# Designing a nanobody against ferrous iron transport protein A

The target is ferrous iron transport protein A from Actinomycetes.

Target sequence: MIPGPAPVPDAASAREREAVERILGRPLSQSWPAGALAPGSRVVVLRDPAWDGPWKIEFQGTIDAMGAPEPVQHPHAHPGELTYWVTFDAPQRDSDGCGPYRKAQIWGRYLRSEPDPEVGA

Starting nanobody, numbered sequentially along its chain: EVQLVESGGGLVQPGGSLTLSCAASGSSFSFALMAWYRQAPGKKRELVAGIEVDGSTRYADSVKGRFTISRDNAKNSVYLQMNSLRAEDTAVYYCAVLKYYTVPINHWGQGTLVTVSS

Modelled complex:
């Protein structure tokens, strides 16, 4: 087993998962795909200049274990594209002014992995 | 800002039909999920039906075969056709929309009352 087991979400994430699952009427996946970004990975949420996606700025976050990445169910998604739960470093409002949000599912093409910050820079 | 306006509730006899409508505004973006929930007095709000942007649907077991959800993406509207209504369908029905899945989830309508009574 090359990747370790998925991290156990903390109590706040468990409550958030339950709320989301109630709205969806189904459980979120707990099966982490091979090759997907791991929980705890640092990411930047990107803007799509061609689509003018939902976020006005780029911002930082962390891949969240509340739910494993799932295939995107949207006509604009690339085949096999995954969506990830991301915890935002700071709450964000979307381009329509809704929010603020602390977490959201973000399509994998809008995530750039970020190396650890430079120490002593 | 997303705004939701529900309509179509009312009083109907058992076996009757109603159509609920919900128009959403304030997004330039197709909603990932549009859904109807209901809450009867003294009960928790429950999912009745949901429809995703690709047309995939989900129904509570208690309404399968009697209720049909549909959406019109050009109008940002969602509809619930309710047939063969029963007294246990009496509830306030709430429209909900999600542009994408978020925490918290905040886009609920004000509700429209459906009363099924002889």
């Amino acid at each position: 087993m090359i990747p370790g087991p998925a991290p156990v979400p903390d109590a706040a994430s468990a409550r958030e998962r339950e709320a989301v699952e109630r709205i969806l009427g189904r459980p979120l996946s707990q099966s982490w795909p091979a090759g997907a970004l791991a929980p705890g990975s640092r990411v930047v949420v990107l803007r799509d200049p061609a689509w003018d996606g939902p976020w006005k700025i780029e911002f930082q976050g962390t891949i969240d274990a509340m739910g494993a990445p799932e295939p995107v169910q949207h006509p604009h998604a690339h085949p096999g594209e995954l969506t990830y739960w991301v915890t935002f470093d700071a709450p964000q409002r979307d381009s329509d002014g809704c929010g603020p949000y602390r977490k959201a599912q973000i399509w994998g093409r809008y995530l750039r992995s970020e190396p650890d910050p430079e120490v002593g820079a | 800002e997303v705004q939701l306006v529900e309509s179509g509730g009312g009083l109907v006899q058992p076996g009757g039909s109603l159509t609920l409508s919900c128009a959403a505004s304030g997004s330039s973006f197709s909603f990932a999920l549009m859904a109807w929930y209901r809450q009867a007095p003294g009960k928790k709000r429950e999912l009745v039906a949901g429809i995703e942007v690709d047309g995939s649907t989900r129904y509570a077991d208690s309404v399968k075969g009697r209720f049909t959800i549909s959406r019109d993406n050009a109008k940002n509207s969602v509809y619930l056709q309710m047939n063969s209504l029963r007294a246990e369908d009496t509830a306030v029905y709430y429209c909900a929309v999600l542009k994408y899945y978020t925490v918290p989830i905040n886009h609920w309508g004000q509700g429209t009352l459906v009363t099924v009574s002889s």

All structures and outcomes here are a model's predictions, unverified by measurement.

## L33N/R58N/L98I/Y101F

The binder's Leu33 (CDR1) and Leu98 (CDR3) graze target Ile23. Its Arg58 (CDR2) meets target Gly25 and Arg26, and its Tyr101 (CDR3) rests against target Leu24, Trp85 and Gln105. What does replacing all four do?

Result: The variant underperforms in silico, so the starting design remains the running best. The model cannot place it reliably, and no single replacement can be blamed.

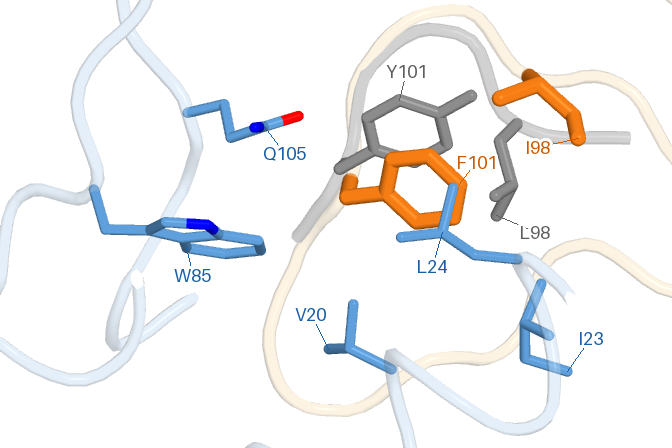
Y101F and L98I near target Ile23, Leu24 and Trp85, with old side chains gray, new ones orange and target residues blue. In every panel, a dashed line is a polar contact in that particular model; the text follows the consensus of the predictions, so the two can differ.

## V103Y

In CDR3, Val103 touches target Glu16, Met66 and Lys103, and pairs its backbone with target Arg102 and Lys103. How does a bulkier tyrosine fare?

Result: Predicted affinity is about the same, and valine stays. The ring lies against target Glu16, Val20 and Arg102. The backbone hydrogen bonds survive, which may explain the tolerance.

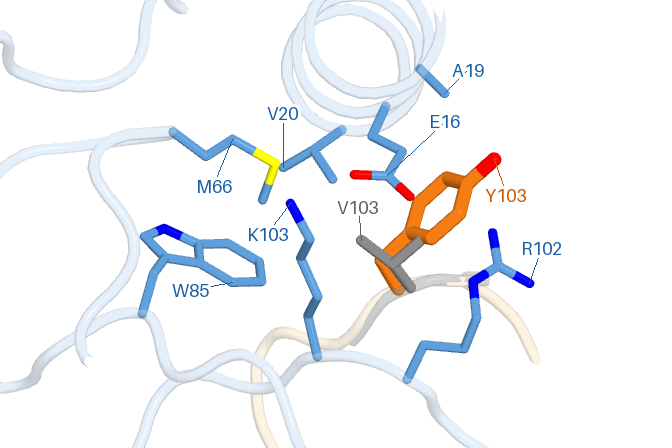
V103Y with target Glu16, Val20, Met66, Arg102 and Lys103.

## G26Y/F29I/L98W/I105M

In CDR1, Gly26 brushes target Asp96, while Phe29 covers target Trp51 and Pro54. In CDR3, Leu98 skims target Ile23, and Ile105 meets target Val20 and Ile23. What follows from this combination?

Result: The variant performs much like the running best in silico and is set aside. Trp98 reaches target Val20, Ile23, Leu24 and Trp85, but Tyr26 and Ile29 find no lasting partner, and Met105 keeps only target Ile23. Gains and losses may cancel.

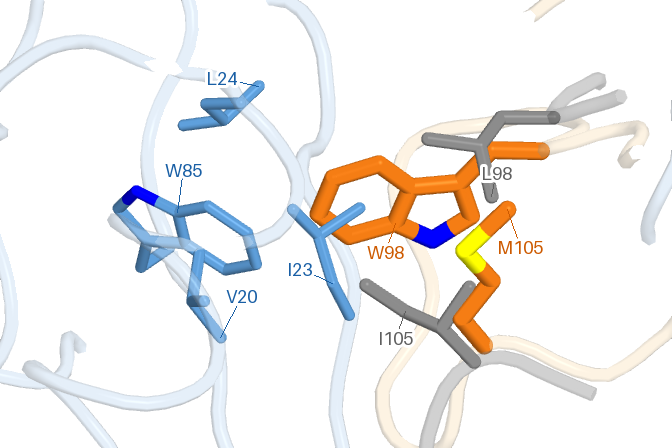
L98W and I105M with target Val20, Ile23, Leu24 and Trp85.

## F29G

The binder's Phe29 lays its ring on target Trp51 and Pro54. What happens when glycine removes the side chain?

Result: The modelled interaction is essentially unchanged, and phenylalanine stays. Gly29 makes no persistent contact, suggesting that the ring contributes little in this design.

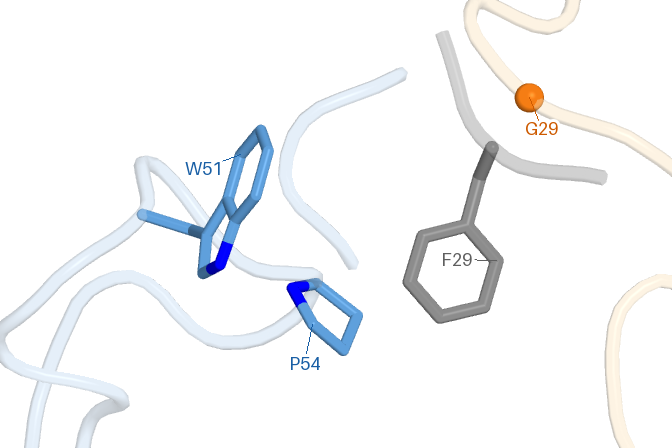
F29G beside target Trp51 and Pro54.

## L33W/V53L/Y101F/V103I

The binder's Leu33 only just reaches target Ile23, as Val53 (CDR2) does target Gln73. Its Tyr101 sits against target Leu24, Trp85 and Gln105, and its Val103 against target Glu16, Met66 and Lys103. What comes of enlarging three side chains and removing a hydroxyl?

Result: The variant is predicted to bind more tightly and becomes the running best. Trp33 covers target Ile23 and Leu24 and hydrogen-bonds to the Ile23 backbone, while Leu53 reaches target His74. Phe101 and Ile103 keep their predecessors' partners. Fuller coverage of nonpolar surface is a plausible cause, though no replacement can be credited alone.

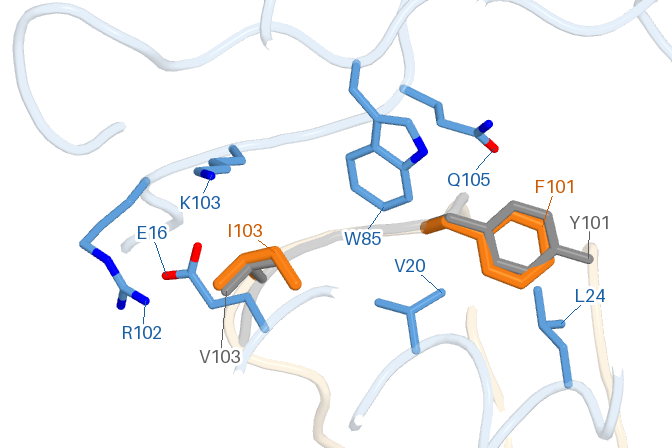
V103I and Y101F with target Glu16, Leu24, Trp85, Lys103 and Gln105.

## E52S/D54Q/R58Y/K99H

In CDR2, Glu52 and Asp54 lightly touch target Gln73, while Arg58 hydrogen-bonds to the backbone of target Leu24 beside the like-charged Arg26. In CDR3, Lys99 forms salt bridges with target Asp94 and Asp96. What does replacing these charged residues do?

Result: Predicted affinity falls sharply, and the variant is dropped with no dependable binding arrangement. Histidine, shorter and mostly neutral, probably cannot maintain lysine's salt bridges, but the other replacements may contribute.

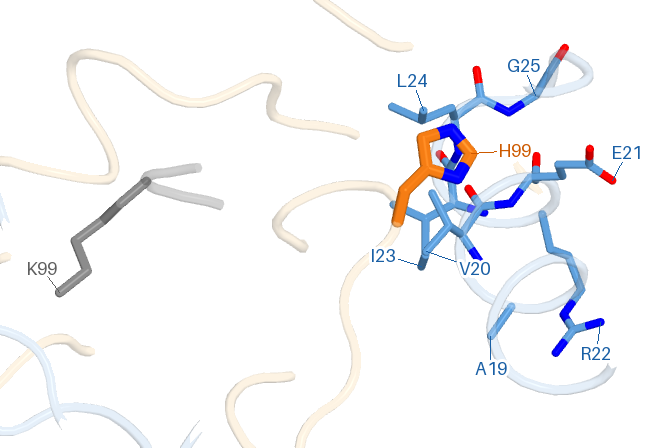
K99H, with the variant laid onto the earlier design's pose and target Ala19 through Gly25 drawn.

## F101Y

The binder's Phe101 nestles against target Leu24, Trp85 and Gln105, pairing backbones with the last. Does restoring the hydroxyl matter?

Result: Predicted binding stays about level, so phenylalanine remains. Tyrosine keeps the same partners, suggesting that either ring suits this site, although binder Trp33 loses its hold on target Ile23.

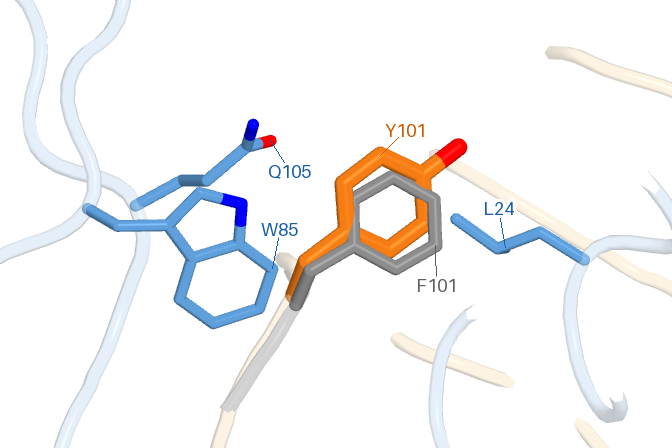
F101Y with target Leu24, Trp85 and Gln105.

## T102Y

Thr102, in CDR3, leans on the target's Tyr101. What is the effect of putting an aromatic ring here?

Result: The modelled interaction gets weaker, and threonine stays. Tyr102 touches target Tyr101 and Ala104, but binder Phe29 loses some packing and Trp33 its hydrogen bond. The larger ring may shift the binder, although the contacts do not settle the cause.

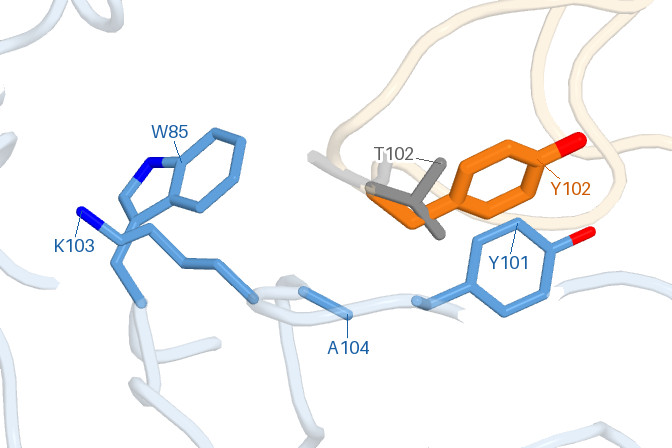
T102Y with target Trp85, Tyr101, Lys103 and Ala104.

## F29H/F101W

The binder's Phe29 now touches target Trp51, Gly53, Pro54 and Asp96, while its Phe101 meets target Leu24, Trp85 and Gln105. How do different rings compare?

Result: By the model, the variant is about as likely to bind, and it is not carried forward. His29 hydrogen-bonds to the backbone of target Asp52 and Gly53. Trp101 adds contact with target Ile23 as binder Trp33 gives it up, so the rings may simply trade coverage.

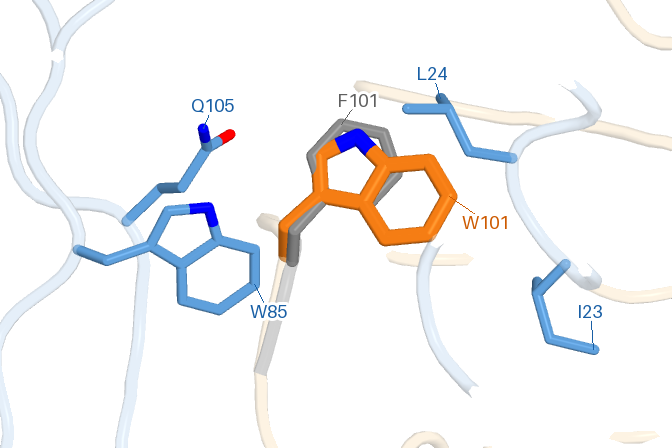
F101W with target Ile23, Leu24, Trp85 and Gln105.

## F29L

The binder's Phe29 spans target Trp51, Gly53, Pro54 and Asp96. What changes with leucine, which is nonpolar but has no ring?

Result: Predicted affinity hardly moves, and the running best stands. Leu29 retains target Trp51 and Pro54, and the other contacts appear dispensable in this design.

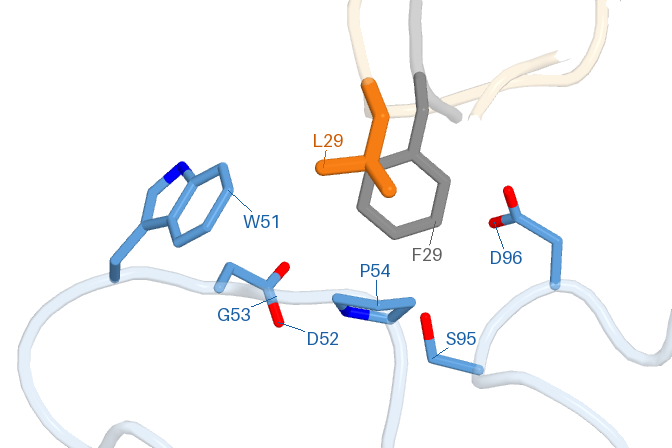
F29L with target Trp51, Gly53, Pro54 and Asp96.

## R58V/K99Y

The binder's Arg58 bonds to the backbone of target Leu24 but lies near the positive Arg26. Its Lys99 pairs with target Asp94 and Asp96. What if both become uncharged?

Result: The variant is far less likely to bind, by the model, and is discarded without a settled pose. Losing the salt bridges and hydrogen bond probably outweighs any relief from repulsion. Both positions again change together, so their effects cannot be separated.

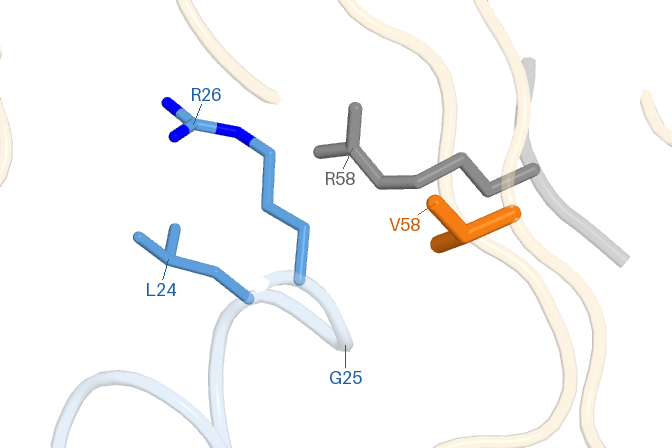
R58V with target Leu24, Gly25 and Arg26.

## P104L/I105E

In CDR3, Pro104 rests on target Tyr101, and Ile105 on Ala19, Val20 and Ile23 of a target helix. How do leucine and glutamate fare in their places?

Result: Predicted affinity rises, making this the running best. Leu104 still meets target Tyr101, while Glu105 has no stable partner. These contacts do not explain the gain; one possibility is that removing proline lets the loop settle more comfortably.

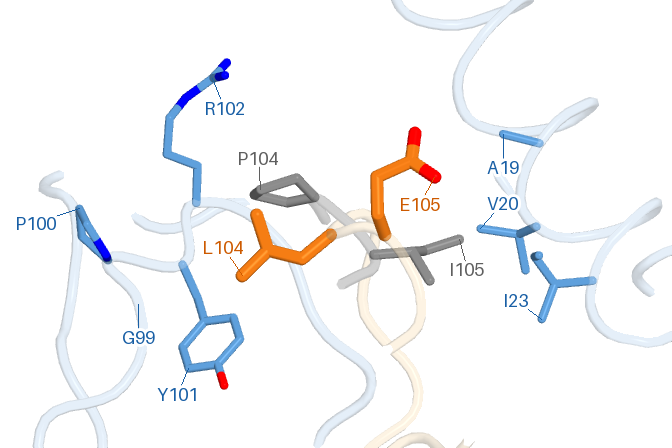
P104L and I105E with target Ala19, Val20, Ile23 and Tyr101.

## Y100R

Tyr100, in CDR3, lies against target Pro54, Asp94 and Tyr101 and hydrogen-bonds to that aspartate. What does a positive arginine do near this acidic residue?

Result: The variant is predicted to bind much more weakly, so tyrosine stays. No reliable complex emerges. The site seems to favor a flat ring, whose packing an opposite charge does not replace.

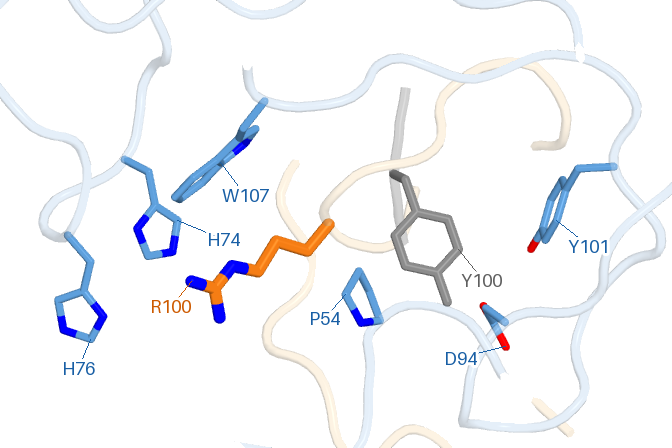
Y100R with target Pro54, His74, Asp94, Tyr101 and Trp107.

## F29S

In the running best, Phe29 contacts target Gly53, Pro54 and Asp96. How does a small, polar serine compare?

Result: Predicted affinity falls, and phenylalanine is retained. Ser29 merely grazes target Asp96. Since glycine was tolerated earlier, lost bulk alone is an incomplete explanation; the ring may matter more now that other positions have changed.

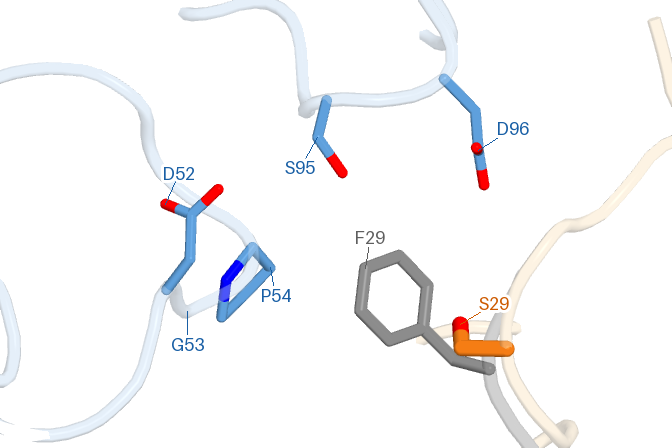
F29S with target Gly53, Pro54 and Asp96.

## L98F

Leu98, near the base of CDR3, makes only glancing contact with target Ile23. What happens with phenylalanine?

Result: The modelled interaction gets much stronger, and the variant becomes the running best. Phe98 presses against target Ile23, probably filling space beside the nonpolar helix face. Binder Trp33 regains its hydrogen bond to that residue's backbone, and Leu53 reaches target Pro75, although Lys99 loses its salt bridge to target Asp96.

CDR3 also sits differently in this design, which may contribute. Tyr100 lies against target Trp51, His74 and Trp107, while Phe101 occupies its former site by target Pro54 and Asp94.

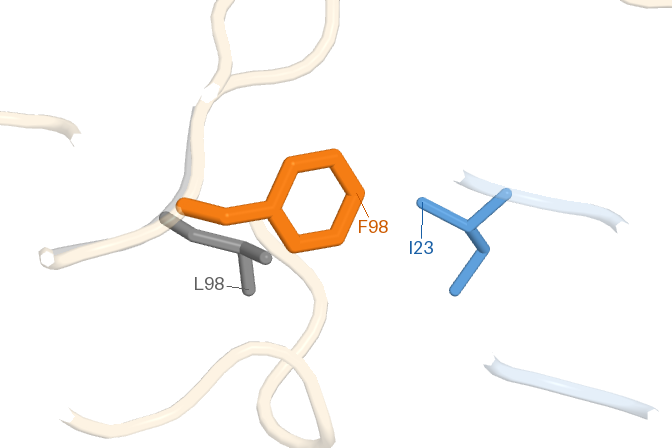
L98F beside target Ile23.

## W33L/F101Y

The binder's Trp33 bonds to the backbone of target Ile23 and covers Leu24. Its Phe101 touches target Pro54, Trp55, Asp94 and Tyr101. What does returning both to their starting residues do?

Result: The variant underperforms in silico and is not kept. Binder Tyr101 gains a hydrogen bond to target Asp94 but loses contact with target Tyr101. Leu33 touches target Ile23 without bonding to it, and framework Tyr37 lets go of the same residue. A looser grip on the helix is a likely cause, though neither replacement is tested alone here.

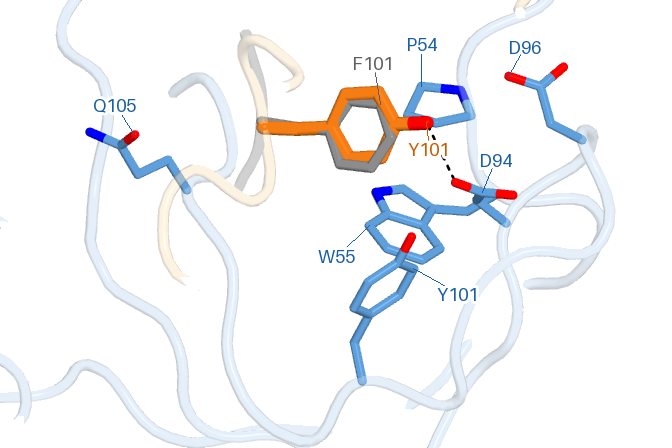
F101Y with target Pro54, Trp55, Asp94, Tyr101 and Gln105.

## W33Y/K99I/Y100I/N106V

The binder's Trp33 engages target Ile23 and Leu24, and its Lys99 bonds to target Asp94 and Tyr101. Further along CDR3, Tyr100 meets target Trp51, His74 and Trp107, and Asn106 brushes target Ile23. How does this more aliphatic combination fare?

Result: Predicted affinity drops steeply, and the running best is unchanged. The model finds no convincing placement. Losing a salt bridge and aromatic packing together could account for this, but each replacement's share is unknown.

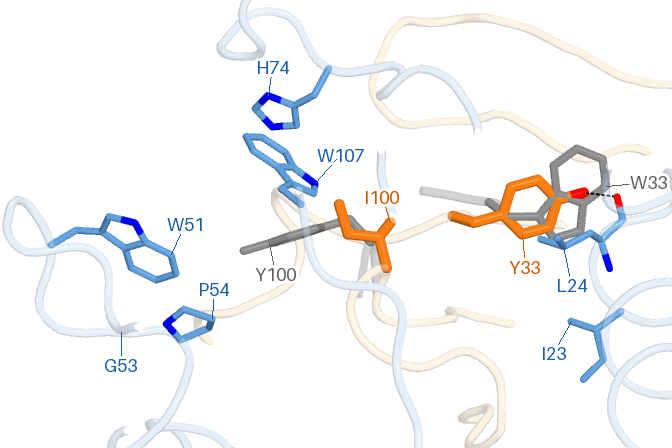
Y100I and W33Y with target Ile23, Leu24, Trp51, His74 and Trp107.

## L33W/V53L/L98F/Y101F/V103I/P104L/I105E

The best design overall carries these replacements and is predicted to bind far more tightly than the starting nanobody, with a confidently modelled interface.

Final sequence: EVQLVESGGGLVQPGGSLTLSCAASGSSFSFAWMAWYRQAPGKKRELVAGIELDGSTRYADSVKGRFTISRDNAKNSVYLQMNSLRAEDTAVYYCAVFKYFTILENHWGQGTLVTVSS

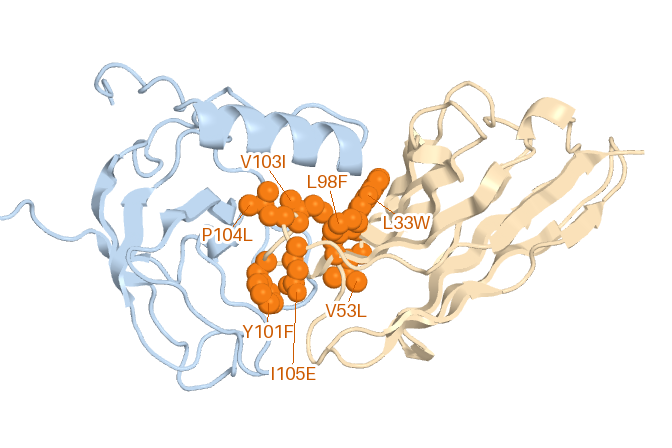
The whole final complex, with the target pale blue, the binder pale orange and side chains that differ from the start as orange spheres.

The predictions favor large nonpolar side chains around the target's helical Val20, Ile23 and Leu24 and the neighboring Trp85. The binder supplies aromatic Trp33, Tyr37 and Phe98 and aliphatic Ile103 and Leu104. Trp33 and Tyr37 also hydrogen-bond to the helix backbone.

They also favor a positive Lys99 facing target Asp94, followed by aromatic rings at binder positions 100 and 101, with the latter's backbone paired to target Gln105. Nearby, binder Leu53 covers target His74 and Pro75, and Glu105 ends up hydrogen-bonded to target Tyr101.

The model disfavors arginine at binder position 100, a bulky tyrosine in place of Thr102 and, in the later design, serine at the otherwise tolerant position 29. Every variant replacing Arg58 or Lys99 also underperforms in silico, so keeping both is the cautious choice, although neither is tested alone.